# Side-chain replacements in a minibinder against a DUF6508 protein

The target is the DUF6508 domain-containing protein of Lapidilactobacillus mulanensis.

Target sequence: MMAKYESITKYIPLIENGNFGDWAPLKVDSDDVTQLPYVDYSDLIMDFLRDFYAYMMASAPFLRDYQVILAKYLGAGWNIDRLPNVDVTSANEELTLALIMTVLRADRFAEGTLLHFLKNGRILAWLKHLQELDVQK

Starting binder sequence: MTPIELYREYRFKLSQVLQNKKENPEEIYEKIKEKVGIDPFDFEPFDKEETRKVLEVVSEIYKSL

All structures and effects on binding described here are computed, not measured.

1. The first variant combines Q19R, I28L and E44N. In the starting binder, Gln19 lies against target Leu36 and hydrogen-bonds to the Pro37 backbone, Ile28 makes no lasting contact, and Glu44 touches target Met57. Predicted affinity is higher, and the variant becomes the reference. Arg19 keeps the glutamine's contacts and reaches target Glu111, while binder Leu18 now meets target Phe109. A long, positive side chain near a glutamate plausibly helps, although its share is not isolated.

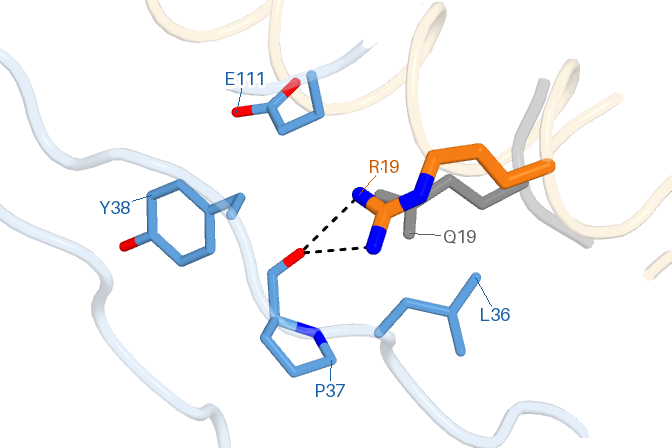
Q19R, with the old side chain gray, the new one orange, and target Leu36, Pro37, Tyr38 and Glu111 blue. In every panel, a dashed line is a polar contact in that particular model; the text counts only contacts that most of the models share.

2. Y10I and F46W replace a tyrosine that grazes target Arg108 and a loop phenylalanine seated against target Leu49, Arg50 and Tyr53. The modelled interface deteriorates sharply. Ile10 makes no lasting contact, Trp46 retains only Arg50, and binder Pro45 loses Tyr53. The larger indole may fit this site poorly.

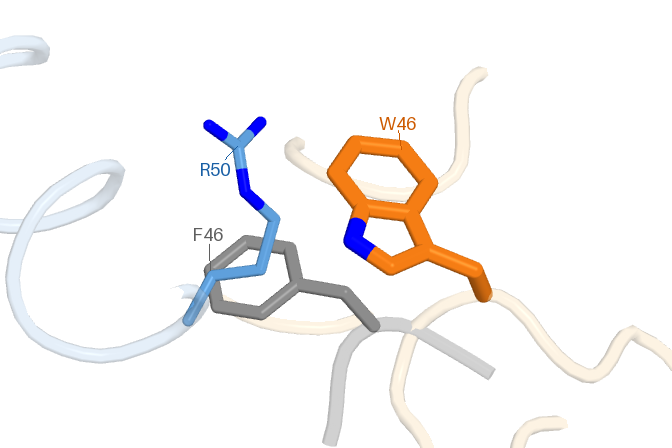
F46W beside target Arg50, with the old binder laid onto the new pose.

3. Y7V, R8D and R19L alter the first helix. Tyr7 contacts target Met46 and Leu49, Arg8 forms salt bridges with target Asp40 and Asp43, and Arg19 spans target Leu36, Pro37 and Glu111. The variant is predicted to bind far more weakly. It cannot be placed reliably, but an aspartate facing two carboxylates is a likely liability.

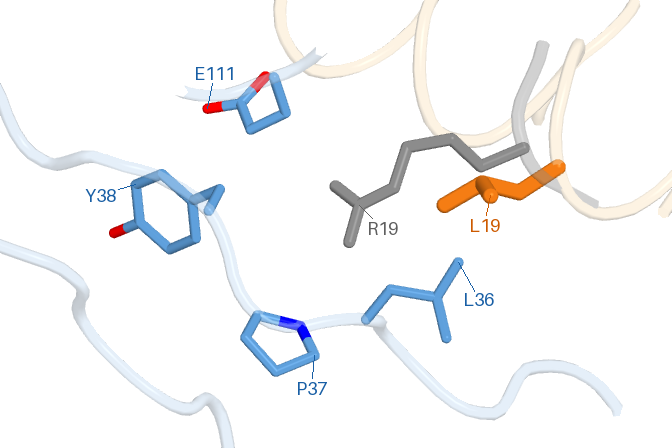
R19L laid onto the earlier pose, near target Leu36, Pro37 and Glu111.

4. K22D and F41K change two loop residues. Lys22 has no regular partner, while Phe41 touches target Phe109 and hydrogen-bonds through its backbone to target Arg105. The pair is predicted to stabilize the complex and is carried forward. Lys41 keeps the backbone bond but leaves Phe109, which binder Arg19 now touches, and binder Ser15 and Leu18 engage target Arg108. The benefit may come indirectly, from better seating of the first helix.

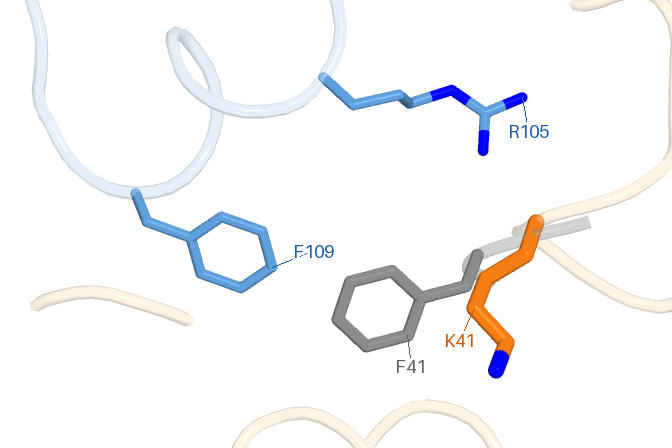
F41K with target Arg105 and Phe109.

5. R11E accompanies P25V. Arg11 rests on target Tyr41 and pairs with Asp107 and Glu111, and Pro25 touches target Phe109. Predicted affinity is essentially unchanged, and the reference stays. Glu11 forms a salt bridge with target Arg108, and Val25 keeps the proline's contact. Because this patch offers both charges, a change of partner may offset the reversal.

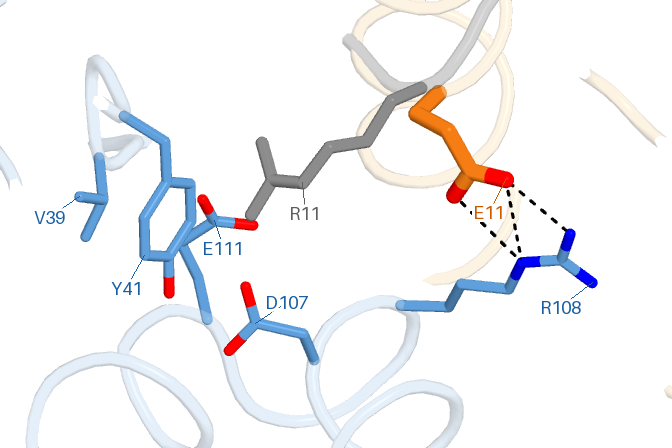
R11E among target Tyr41, Asp107, Arg108 and Glu111.

6. N20Q lengthens a side chain that touches target Leu36. The modelled interface improves, giving a new reference. Gln20 keeps that contact and adds a hydrogen bond to the backbone of target Thr34, while binder Arg11 and Tyr62 gain contacts with target Val39 and Val33, respectively. The extra methylene probably brings the amide within bonding distance.

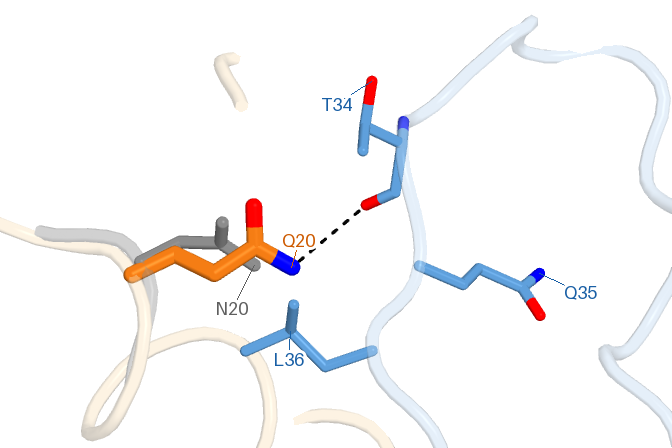
N20Q beside target Thr34, Gln35 and Leu36.

7. F12L, D42E and F46Y come together. Phe12 lies against target Lys27, Gln35 and Tyr38, Asp42 pairs with target Arg64, and Phe46 occupies its site by target Leu49, Arg50 and Tyr53. Predicted affinity is much lower. No dependable binding arrangement emerges, so contacts cannot show which of these conservative replacements is responsible.

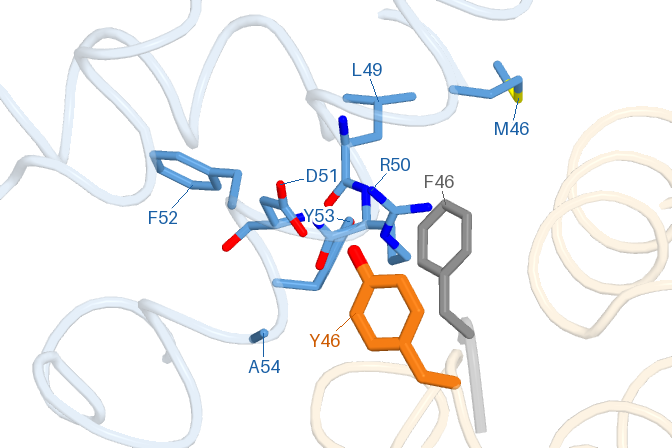
F46Y laid onto the earlier pose, near target Leu49, Arg50 and Tyr53.

8. F12R and R19K replace the same Phe12 and an arginine that now forms a salt bridge with target Glu111, besides contacting Leu36, Pro37 and Phe109. They are predicted to destabilize the complex severely. The binder's position is again uncertain. Lysine preserves charge but lacks arginine's broad hydrogen-bonding group, and either that loss or the new charge at position 12 could matter.

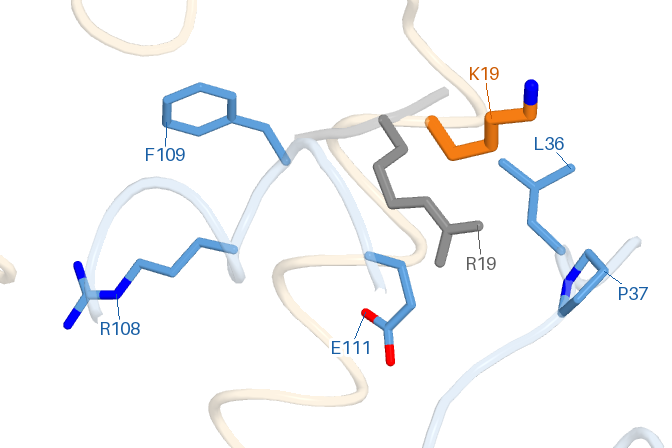
R19K laid onto the earlier pose, near target Leu36, Pro37, Phe109 and Glu111.

9. L18R and R19Y change that arginine together with Leu18, which rests against target Arg108 and Phe109. This variant is predicted to bind much more weakly. Arg18 hydrogen-bonds to the backbones of both residues, but Tyr19 keeps only target Leu36, and other first-helix contacts disappear. Losing the links to target Pro37 and Glu111 may outweigh the new bonds.

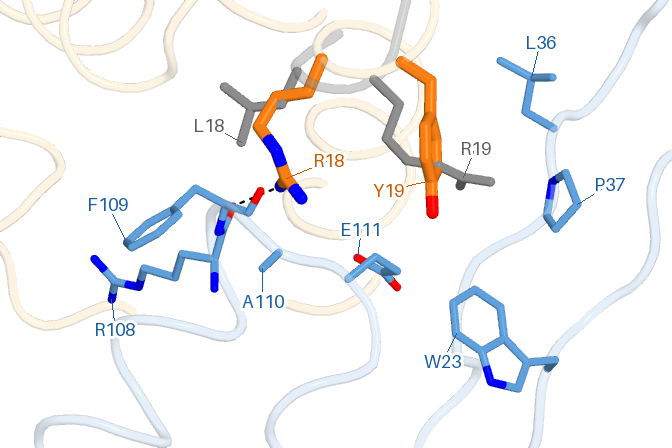
R19Y and L18R near target Leu36, Arg108, Phe109 and Glu111, with the old binder laid onto the new pose.

10. E34K and D47N replace two acidic residues, neither in sustained contact with the target. The modelled interface is about as good as before, and neither is adopted here. The new side chains also stay clear of the target, which probably explains the tolerance.

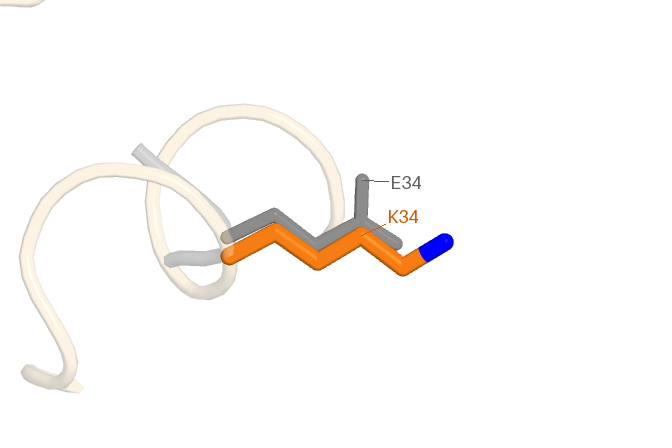
E34K, with no target residue close enough to draw.

11. D47N returns, now with K33H, another replacement at a position without a steady partner. Predicted affinity is higher, and both enter the reference. Neither new residue engages the target, but binder Glu26 gains target Phe109 and binder Tyr29 gains Arg108 and Phe109, while some first-helix contacts lapse. Comparison with variant 10 points tentatively to His33, perhaps through a shift of the second helix.

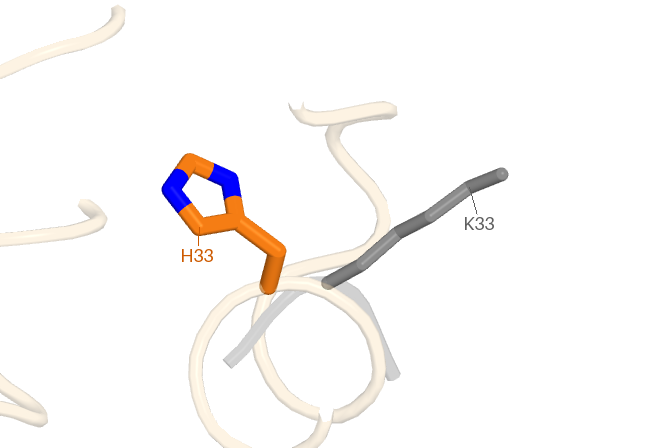
K33H, with no target residue near enough to show.

12. F12I removes an aromatic ring lying against target Gln35 and Tyr38. Predicted affinity stays about level, and the reference keeps phenylalanine. Ile12 contacts only Tyr38, suggesting that a branched hydrophobic side chain suffices here.

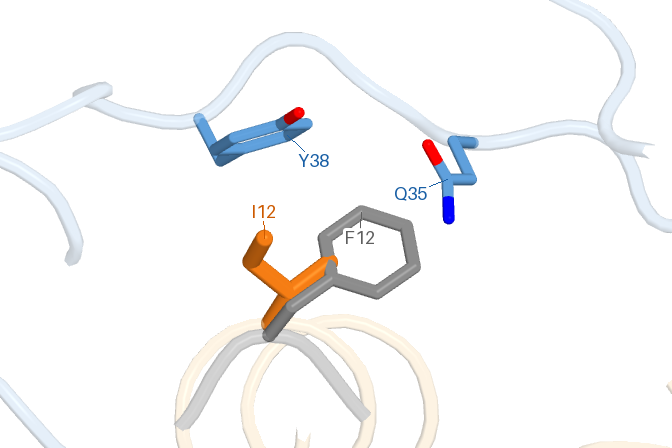
F12I with target Gln35 and Tyr38.

13. E26D, K41P and F46M are combined. Glu26 touches target Phe109, Lys41 now touches target Arg64 and pairs with Asp65, and Phe46 holds its usual site. The modelled interface deteriorates greatly. Asp26 loses its contact, Pro41 offers only a backbone bond to target Arg105, and the new methionine retains only target Arg50. Binder Tyr29 also loses its packing, so the damage may be cumulative.

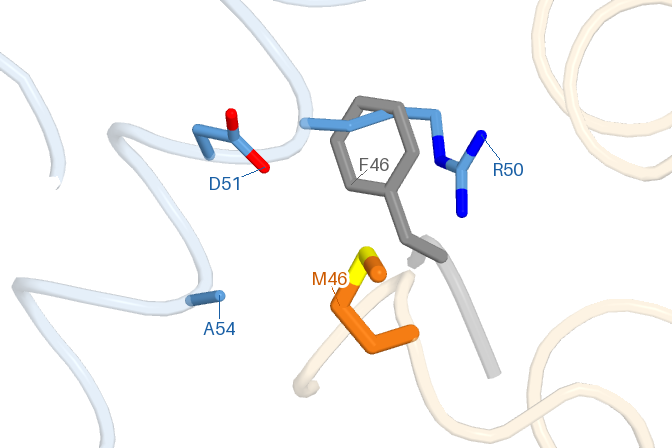
F46M near target Arg50, Asp51 and Ala54, with the old binder laid onto the new pose.

14. R8F, F12Y and K41E replace, respectively, the partners of target Asp40 and Asp43, of Gln35 and Tyr38, and of Arg64 and Asp65. The variant is predicted to bind more weakly. Phe8 merely brushes target Asp40 and Met46, and Glu41 does not pair with Asp65. A new hydrogen bond from Tyr12 to target Gln35 apparently cannot repay the lost salt bridges.

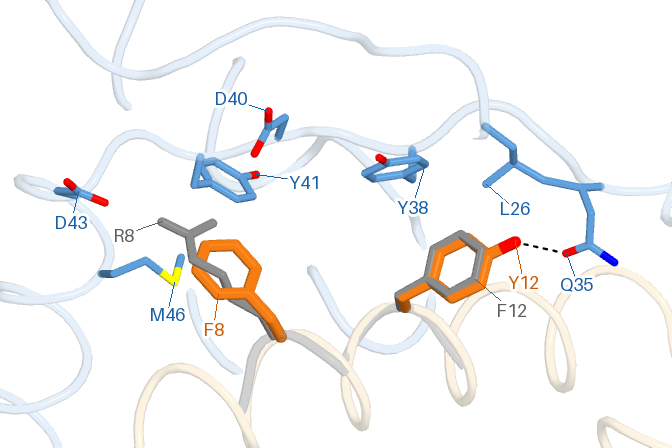
R8F and F12Y with target Gln35, Tyr38, Asp40, Asp43 and Met46.

15. E26Q and K41Y revisit the glutamate beside target Phe109 and the lysine beside target Arg64 and Asp65. Predicted affinity is far lower. Gln26 has no lasting contact, Tyr41 makes only a backbone bond to target Arg105, and binder Asp39 loses its salt bridge to Arg64. Disturbance of this charged patch, of the second helix, or of both could account for the result.

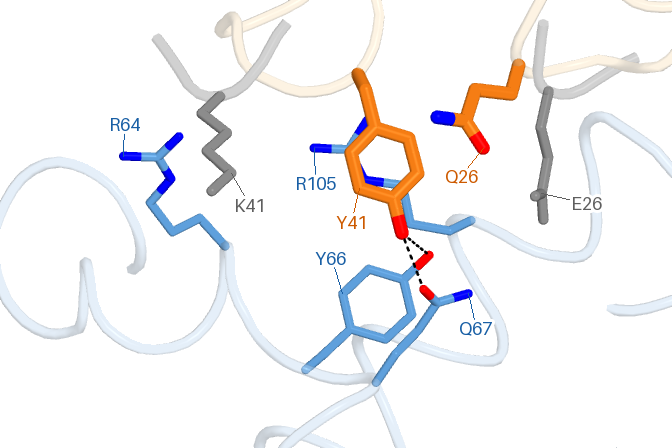
K41Y and E26Q with target Arg64, Tyr66, Gln67 and Arg105, the old binder laid onto the new pose.

16. E26K and F46Y replace the same glutamate and the ring against target Leu49, Arg50 and Tyr53. Together they are predicted to destabilize the complex strongly. Lys26 only grazes target Phe109, and binder Asn44 loses target Met57, yet Tyr46 keeps the ring's contacts and adds a hydrogen bond to the backbone of target Met46. These modest changes do not readily explain so large a loss.

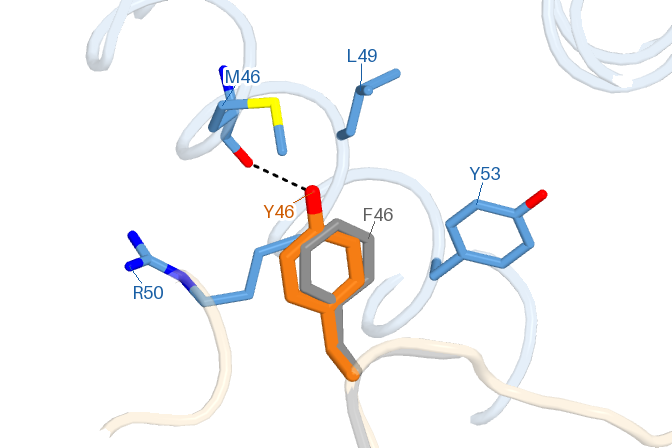
F46Y among target Met46, Leu49, Arg50 and Tyr53.

The best design is variant 11, which carries Q19R, N20Q, K22D, I28L, K33H, F41K, E44N and D47N. It is predicted to bind far more tightly than the starting binder, and its interface is modelled with confidence.

Final binder sequence: MTPIELYREYRFKLSQVLRQKDENPEELYEKIHEKVGIDPKDFNPFNKEETRKVLEVVSEIYKSL

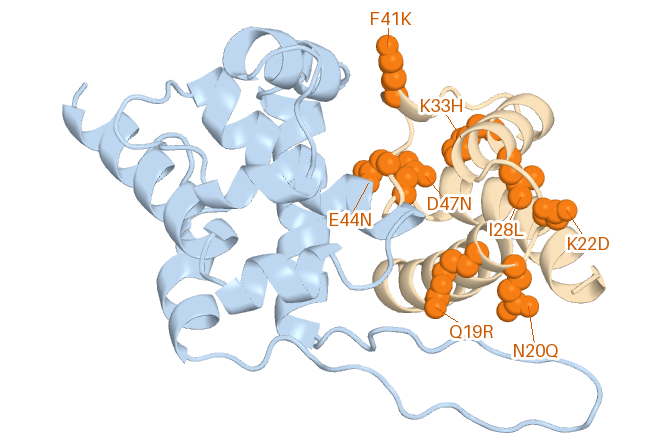
The final complex, with the target pale blue, the binder pale orange, and side chains that differ from the start as orange spheres.

On the binder's first helix, the predictions favor Arg8 facing target Asp40 and Asp43, Arg19 reaching target Pro37 and Glu111, and Gln20 bonding to the backbone of target Thr34. Only the last is supported by a single replacement. Binder Tyr7 and Leu18 supply nonpolar contact, the former with target Met46 and Leu49 and the latter with Phe109. Position 12 accepts phenylalanine or isoleucine, and position 11 tolerates charge reversal, at least alongside P25V.

Beyond that helix, the favored design sets Glu26 and Tyr29 against target Phe109, Lys41 and nearby aspartates against target Asp65 and Arg64, and Phe46 against target Leu49, Arg50 and Tyr53. The predictions argue against replacing binder Arg8, Arg19, Glu26, Lys41 or Phe46, in several cases even with close relatives. Every variant that does so has lower predicted affinity, although each carries more than one replacement.